# Tuning a minibinder against FliS, mutation by mutation

The surface this binder covers is a broad, mostly helical stretch of FliS, the flagellar secretion chaperone from Carboxydothermus, where hydrophobic patches lie among charged and polar side chains. The 63-residue minibinder lays three helices and a C-terminal loop across it.

Target sequence: MNNPYAQYQMQNIATAPPEKLLIMLYDGAIKFLKQGLKALDDKKYDDFSYYISRTQDIISELMVTLDMDYEISKNLYQLYDYFMYRLIHGSVKKDRQSIEEVQKHLEELREAWVQAAAVKEKSIKDEG

Starting binder: MSVLQDLSADPADDSEEANRETIAQLARLHAALSTERLRRKLREMFESGEFDFADSGFALDAQ

A model of the two together, with the target as the first chain:
Amino acid sequence: MNNPYAQYQMQNIATAPPEKLLIMLYDGAIKFLKQGLKALDDKKYDDFSYYISRTQDIISELMVTLDMDYEISKNLYQLYDYFMYRLIHGSVKKDRQSIEEVQKHLEELREAWVQAAAVKEKSIKDEG
Amino acid sequence: MSVLQDLSADPADDSEEANRETIAQLARLHAALSTERLRRKLREMFESGEFDFADSGFALDAQ
Repeated sequence: MNNPYAQYQMQNIATAPPEKLLIMLYDGAIKFLKQGLKALDDKKYDDFSYYISRTQDIISELMVTLDMDYEISKNLYQLYDYFMYRLIHGSVKKDRQSIEEVQKHLEELREAWVQAAAVKEKSIKDEG
Repeated sequence: MSVLQDLSADPADDSEEANRETIAQLARLHAALSTERLRRKLREMFESGEFDFADSGFALDAQ
């Protein structure tokens, strides 16, 4: 069913610059982790596993998008790989702390990307 | 421990200069990212009905 809100959101995805797309993916991953933690607290273990798996899907996509010609991509890949390992552990062991650790790191990475986007915008506007 | 140190070439160096260099490296990587894959993934998530972007990065960038 077409509704104006849904079409507006699809258009925003279609035209958003790369830094917005990346931040949106991080927000999705963080939201899924928060939903997973709530499901874990409520002992809804199927929902918990589902939300962790959705988070892993996002992190996997982030890993695939990295351009490995950039030195920092190697560090970022290792960090994402660490997140995947911690999420597997947290999901199998139902370990809240492992999931919270990944959430905290993703929030810090999100902020770093926001700062990176601001540096790029400043560079474009201000050549001096 | 800050995530910027995890991304740094010298994780022991947490100076403002080191952090600024890490952010600059992320900015350069940003320009190289495959937007097609990112956009496709976001579209899939939105179309599945499992994710609502209402308070996502749009609010930060728009304001």

The structures, and every verdict on whether a mutation helps or hurts binding, are computed rather than measured. Each design is built on the best design so far and compared with it. Mutated residues always belong to the binder, and target residues are marked as FliS.

## Thr35 to Ala, Glu47 to Met, Asp61 to Asn

Changing Thr35 to Ala, Glu47 to Met and Asp61 to Asn leaves computed binding about the same. In helix 3, Ala35 rests on FliS Pro18 as threonine does, so that contact seems not to need a hydroxyl. Met47 sits more loosely against FliS Met10, and loop position 61 only grazes FliS Lys20 either way. The starting design stays.

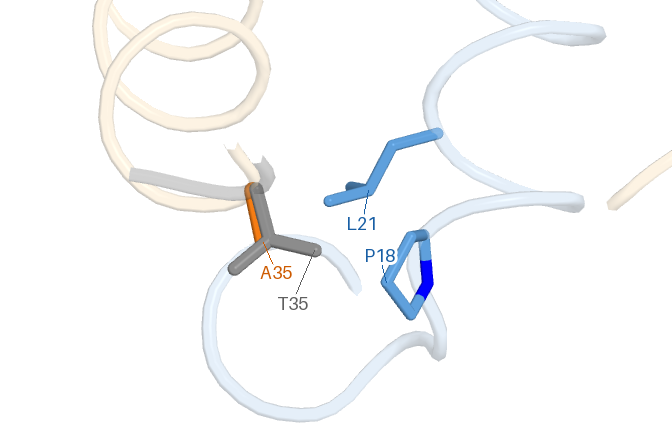
Thr35 to Ala near FliS Pro18 and Leu21, with the old side chain gray, the new one orange and target residues blue. Each close-up shows one of several predicted models, with close polar atoms joined by dashes; the text goes by what most predictions agree on, which may be fewer bonds.

## Ser56 to Tyr, Phe58 to Ala

With Ser56 to Tyr and Phe58 to Ala, the design ranks level with the start and is set aside. In the C-terminal loop, Ser56's hydrogen bond to FliS Asp27 disappears, as does Phe58's contact with FliS Met24. Tyr56 now leans on that methionine, so one aromatic ring may be standing in for the other.

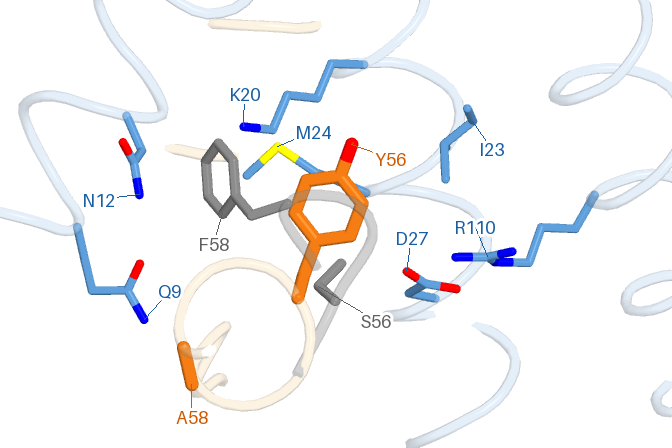
Ser56 to Tyr and Phe58 to Ala, with FliS Lys20, Met24 and Asp27 among the neighbors.

## Val3 to His, Lys41 to His

The modelled interface deteriorates with Val3 to His and Lys41 to His. In helix 1, Val3 lies against FliS Glu108 and Leu109 and makes a backbone hydrogen bond to the glutamate, which His3 hardly reaches. In helix 3, His41 keeps FliS Leu25 and Glu61 and adds FliS Asp57 and Ile58, but gives up a full positive charge beside acidic residues. Either mutation could be responsible.

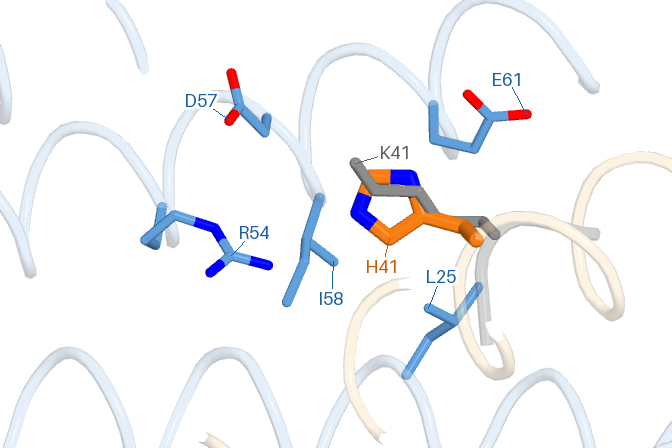
Lys41 to His beside FliS Leu25, Arg54, Asp57, Ile58 and Glu61.

## Phe51 to Leu, Ala54 to Leu

Phe51 to Leu with Ala54 to Leu makes little difference in silico, and neither is kept. Phe51 covers FliS Asp27, Gly28 and Lys31, whereas Leu51 meets FliS Gly28 and Phe32. Leu54 settles onto FliS Gln9, while the binder's Phe53 and Phe58 lose some packing. Gains and losses in the loop appear to cancel.

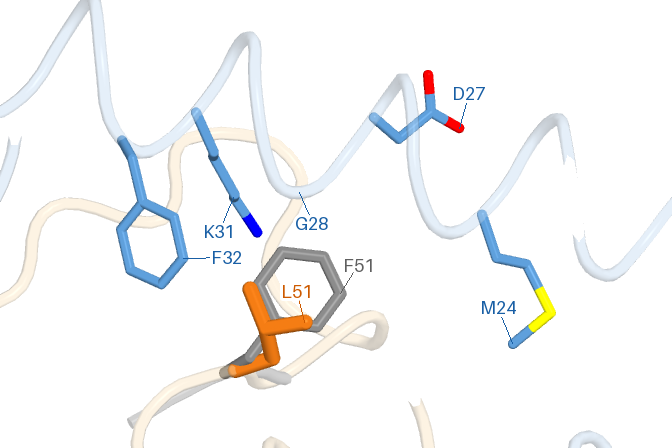
Phe51 to Leu near FliS Asp27, Gly28, Lys31 and Phe32.

## Thr35 to Ser, Phe58 to Leu, Asp61 to Arg

The ranking holds steady for Thr35 to Ser, Phe58 to Leu and Asp61 to Arg, so the start remains the reference. Ser35 still touches FliS Pro18, and Leu58 drifts off FliS Met24. Arg61 donates a hydrogen bond to FliS Asn12 but brings its positive charge near FliS Lys20, which may offset the benefit.

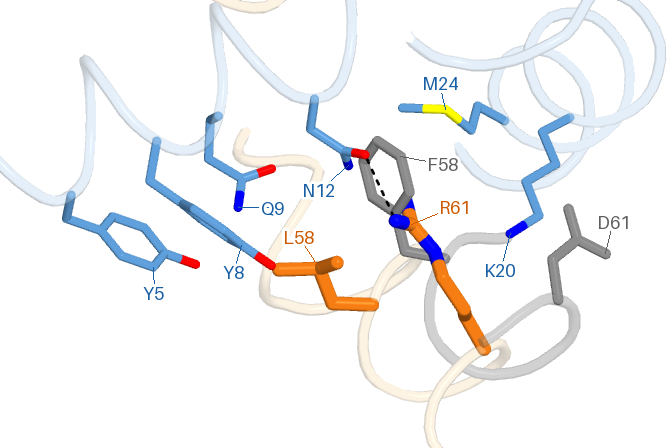
Phe58 to Leu and Asp61 to Arg near FliS Asn12, Lys20 and Met24, with the old binder laid onto the new pose.

## Met1 to Asn, Thr22 to Met

Met1 to Asn plus Thr22 to Met ties with the start and is not carried forward. Both positions are peripheral. The N-terminal residue trades a glancing contact with FliS Glu108 for one with FliS His105, and position 22 in helix 2 only brushes FliS Ile72 before and after.

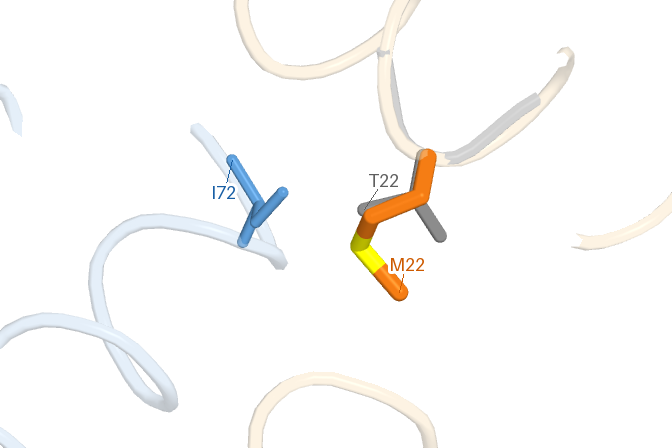
Thr22 to Met next to FliS Ile72.

## Leu26 to Gln, Arg43 to Ala

Computed binding goes down sharply with Leu26 to Gln and Arg43 to Ala. This binder cannot be placed reliably, so only the old contacts offer clues. Leu26 in helix 2 nestles among FliS Ile72, Ala112 and Trp113, a hydrophobic site that probably suits a polar amide poorly. Arg43 in helix 3 lies against FliS Met10, however, and shortening it may also contribute.

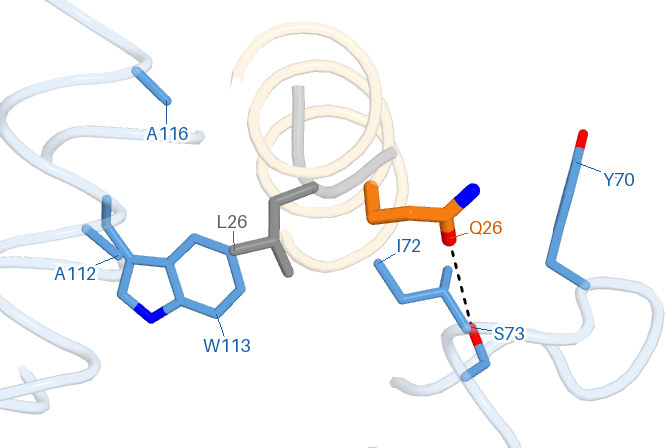
Leu26 to Gln, with FliS Ile72, Ala112 and Trp113 among the surrounding residues.

## Ala31 to Asp, Phe53 to Pro

Ala31 to Asp with Phe53 to Pro outperforms the start in silico and becomes the best design so far. Ala31 in helix 2 scarcely reaches FliS Lys120, while Asp31 forms a salt bridge with it. Pro53 retains phenylalanine's contacts with FliS Ile13 and Met24, adds FliS Gln9, and may stiffen the loop. Both are plausible gains, but their contributions cannot be separated.

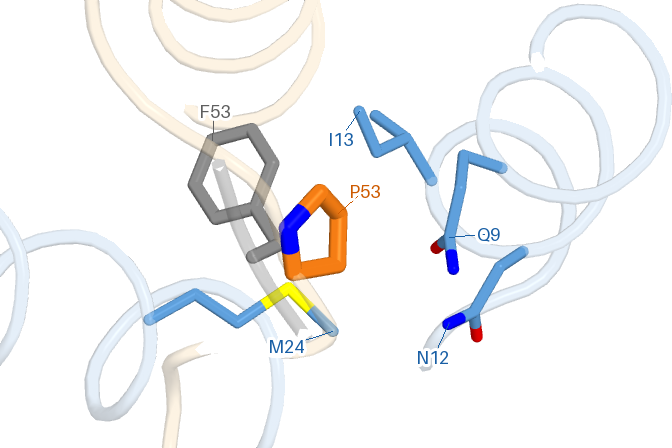
Phe53 to Pro beside FliS Gln9, Asn12, Ile13 and Met24.

## Thr22 to Trp, Leu33 to Tyr, Arg43 to Met

Adding Thr22 to Trp, Leu33 to Tyr and Arg43 to Met gives a design that ranks lower. Yet each new side chain touches more of the target. Trp22 engages FliS Ile72, and Met43 extends from FliS Met10 to Ile13 and Ala14. Tyr33, between helices 2 and 3, keeps FliS Leu22 and Leu66 and adds FliS Thr65 and Trp113. The binder's Val3, Leu7 and Ser34 all lose contacts, so the added bulk may unseat other parts of the interface.

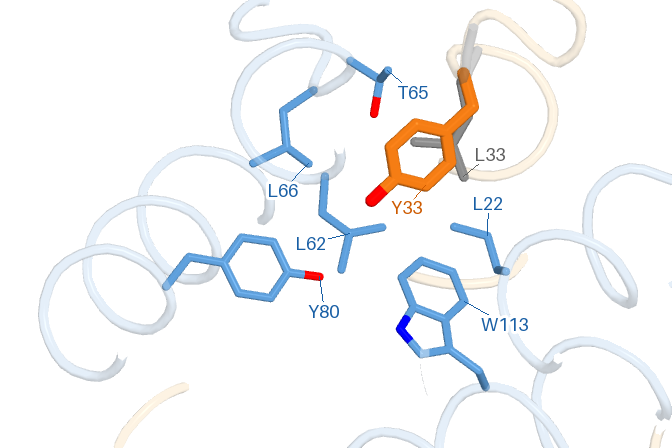
Leu33 to Tyr near FliS Leu22, Thr65, Leu66 and Trp113.

## Leu29 to Val, His30 to Trp

Leu29 to Val with His30 to Trp underperforms in silico. In helix 2, the shorter Val29 holds FliS Trp113 but loses FliS Tyr70. Trp30 leaves FliS Ala116 and spreads onto FliS Pro18, Leu22 and Lys120. The lost tyrosine contact, valine's weaker helix preference or crowding by the indole could each explain the drop.

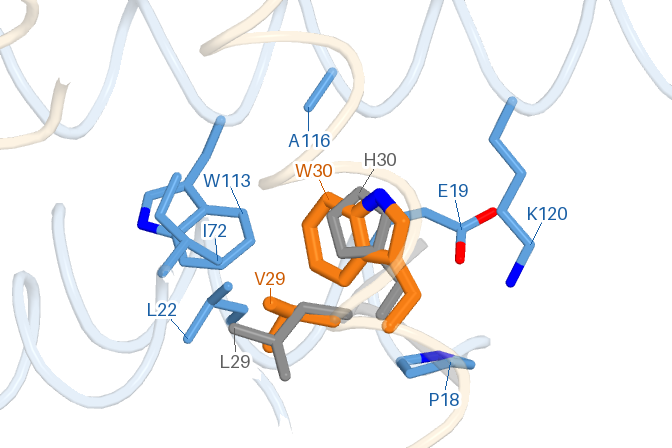
His30 to Trp and Leu29 to Val near FliS Pro18, Leu22, Ile72 and Trp113.

## Thr35 to Val, Leu42 to Gly

Computed binding is essentially unchanged by Thr35 to Val and Leu42 to Gly, and neither is kept. Leu42 in helix 3 fills a patch formed by FliS Ile13, Leu21, Met24 and Leu25, which glycine largely vacates. Val35 meets FliS Pro18 more closely and nearby contacts shift, but this does not really explain why losing the leucine is tolerated.

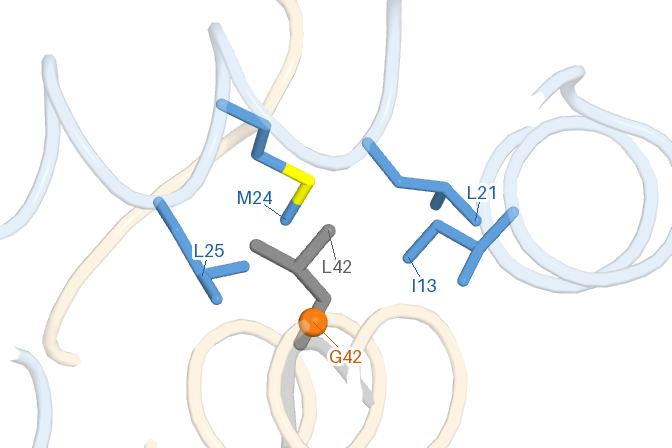
Leu42 to Gly facing FliS Ile13, Leu21, Met24 and Leu25.

## Ala27 to Ile, Ala54 to Leu, Gly57 to Glu

With Ala27 to Ile, Ala54 to Leu and Gly57 to Glu, the modelled interface deteriorates. Ile27 in helix 2 reaches beyond FliS Ala116 to Val119 and Lys120, and Leu54 meets FliS Tyr5. Glu57 loses the backbone hydrogen bond that glycine makes to FliS Asp27. An acid may be unwelcome near that aspartate, although the larger residue at 27 could also be at fault.

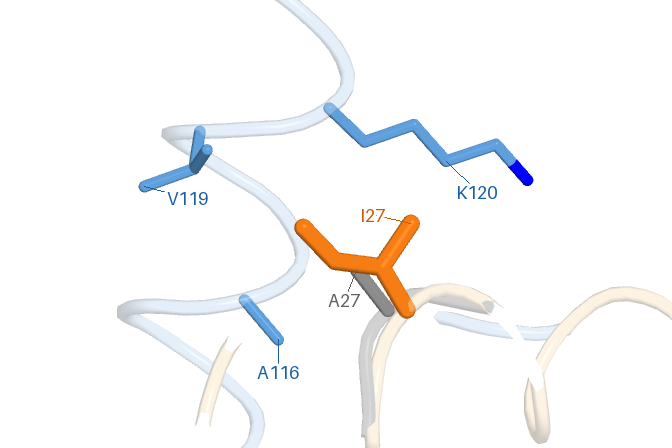
Ala27 to Ile beside FliS Ala116, Val119 and Lys120.

## Met1 to Arg, Arg39 to Val

Computed binding goes up with Met1 to Arg and Arg39 to Val, and both join Asp31 and Pro53 in the best design so far. Arg1 has no lasting contact with the target. Val39 in helix 3 stays against FliS Ile13, Ala14 and Leu21 but gives up arginine's hydrogen bonds to the target backbone. The mutated sites do not explain the gain, though closer packing by the binder's Val3 and Thr35 may contribute.

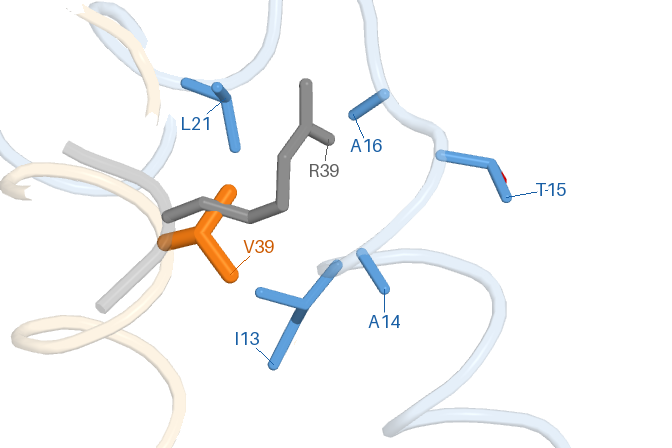
Arg39 to Val near FliS Ile13, Ala14, Ala16 and Leu21.

## His30 to Ile, Glu50 to Asp, Phe58 to Tyr

His30 to Ile, Glu50 to Asp and Phe58 to Tyr together rank alongside the best design so far, which stays. Ile30 exchanges FliS Ala117 for Pro18. Asp50, though shorter, preserves the hydrogen bond to FliS Tyr50 and the salt bridge to FliS Arg54, suggesting that either acid serves. Tyr58 keeps FliS Ile23 and Val114 but leaves FliS Lys20.

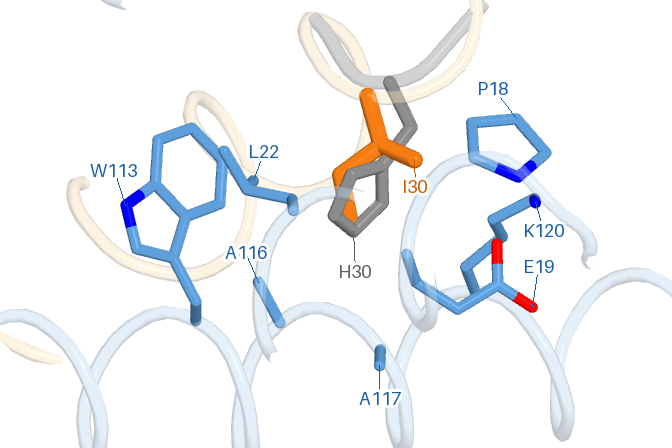
His30 to Ile near FliS Pro18, Glu19, Trp113 and Ala117.

## Gln25 to Met, Phe51 to Gly, Phe58 to Lys

The design carrying Gln25 to Met, Phe51 to Gly and Phe58 to Lys ranks far lower. Met25 in helix 2 touches FliS Ile72 as glutamine does. In the loop, Gly51 abandons FliS Met24, Asp27 and Gly28, and Lys58 comes away from FliS Lys20, Ile23 and Val114. Earlier designs tolerate Ala, Leu and Tyr at 58, which makes Gly51 the likelier cause, although it is not tested alone.

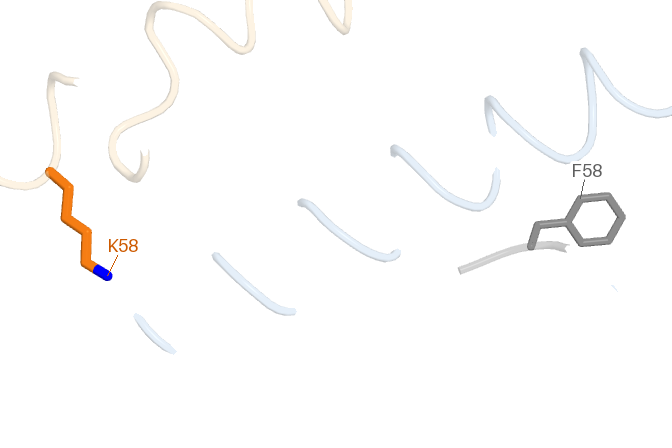
Phe58 to Lys, with the old binder laid onto the new pose and no FliS residue close enough to draw.

## Arg1 to Met, His30 to Ile

Arg1 to Met with His30 to Ile has no clear effect on computed binding, so neither is adopted here. Met1 merely skims FliS Glu108. Ile30 again swaps FliS Ala117 for Pro18 while keeping FliS Glu19, Trp113, Ala116 and Lys120, apparently an even trade.

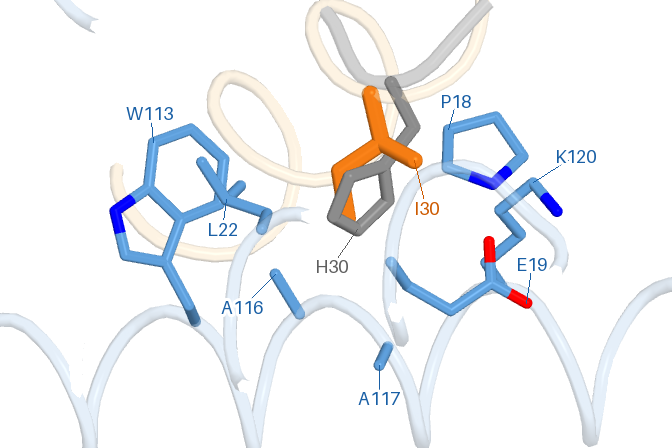
His30 to Ile beside FliS Pro18, Trp113, Ala116 and Lys120.

## Ser34 to Thr, Phe58 to Ile

The ranking does not shift appreciably with Ser34 to Thr and Phe58 to Ile, and both are left behind. Loop position 34 stays at the fringe of FliS Thr65. Ile58 retains FliS Lys20 and Ile23 but loses FliS Val114. The binder's Ala59 gains a backbone hydrogen bond to FliS Lys20, and its Leu60 meets FliS Met24, perhaps compensating.

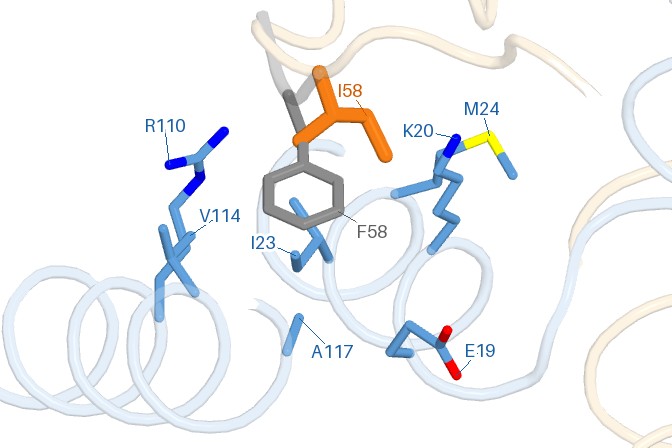
Phe58 to Ile near FliS Lys20, Ile23, Met24 and Val114.

## Asp6 to Phe, His30 to Ile, Val39 to Arg

The modelled interface improves with Asp6 to Phe, His30 to Ile and Val39 to Arg, and all three are kept. Asp6 in helix 1 hardly engages the target, whereas Phe6 lays its ring on FliS Gln78 and Leu79. Ile30 contacts FliS Pro18, Glu19, Trp113 and Ala116. Arg39 restores hydrogen bonds to the backbone of FliS Ile13, Ala14 and Ala16. Elsewhere, the binder's Ser34 gains a backbone hydrogen bond with FliS Thr65, and its Lys41 a salt bridge with FliS Asp57.

Phe6 is a tempting explanation, since Ile30 appears in neutral designs and an earlier gain comes with removing Arg39. No design isolates it, however.

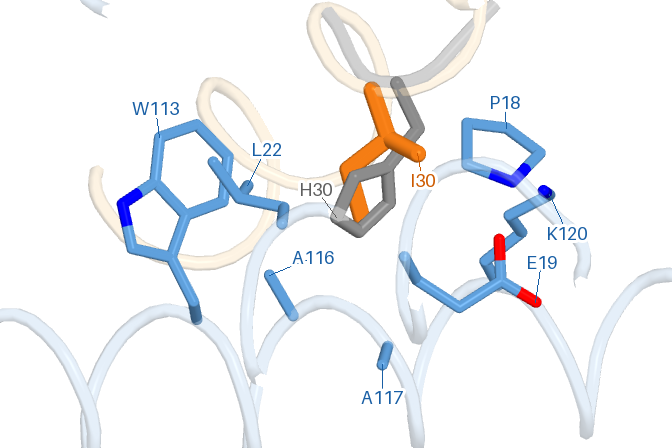
His30 to Ile near FliS Pro18, Glu19, Trp113 and Ala116.

## The resulting binder and what FliS asks of it

This last design is the best overall and ranks far higher than the start, with a confidently predicted interface. Its net mutations are Met1 to Arg, Asp6 to Phe, His30 to Ile, Ala31 to Asp and Phe53 to Pro.

Final binder: RSVLQFLSADPADDSEEANRETIAQLARLIDALSTERLRRKLREMFESGEFDPADSGFALDAQ

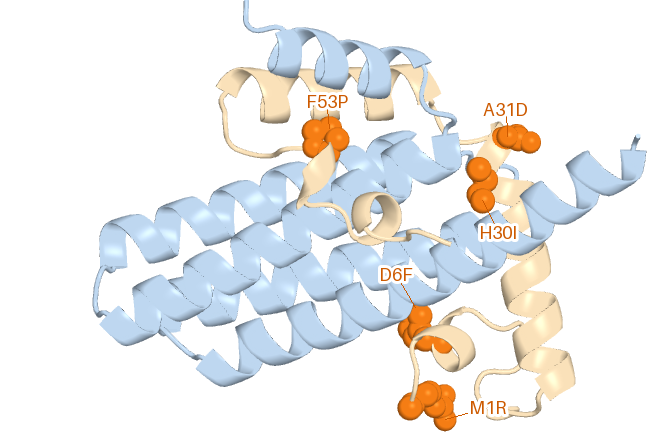
The final complex, with FliS pale blue, the binder pale orange and side chains that differ from the start as orange spheres.

The predictions favor hydrophobic contacts along the whole binder, supported by well-placed polar groups. In helix 1, that means Val3 against FliS Leu109, with Phe6 and Leu7 around FliS Leu79. In helix 2, it means leucines at 26 and 29 against FliS Ile72 and Trp113, Ile or His at 30, and an acid at 31 facing FliS Lys120.

Helix 3 covers FliS Leu21 and Leu25 with Leu38 and Leu42, although one design tolerates glycine at 42. The binder's Phe46 lies on FliS Met10 and Ile13, while its Arg37 and Lys41 pair with FliS Glu61 and Asp57. Both Arg and Val at 39 appear in improved designs. In the C-terminal loop, the predictions favor an acid at 50 for FliS Tyr50 and Arg54, Phe or Leu at 51, Pro at 53 and Gly at 57. Binder positions 1, 35, 58 and 61 accept several side chains.

The combinations to avoid most are a polar residue at 26 with Ala at 43, and Gly at 51 with Met at 25 and Lys at 58. Designs with histidines at 3 and 41, Glu at 57, or extra bulk in and just after helix 2 (Trp22, Ile27, Trp30, Tyr33) also rank lower, though each of these comes with other mutations. On this surface, touching more of FliS does not by itself raise predicted binding.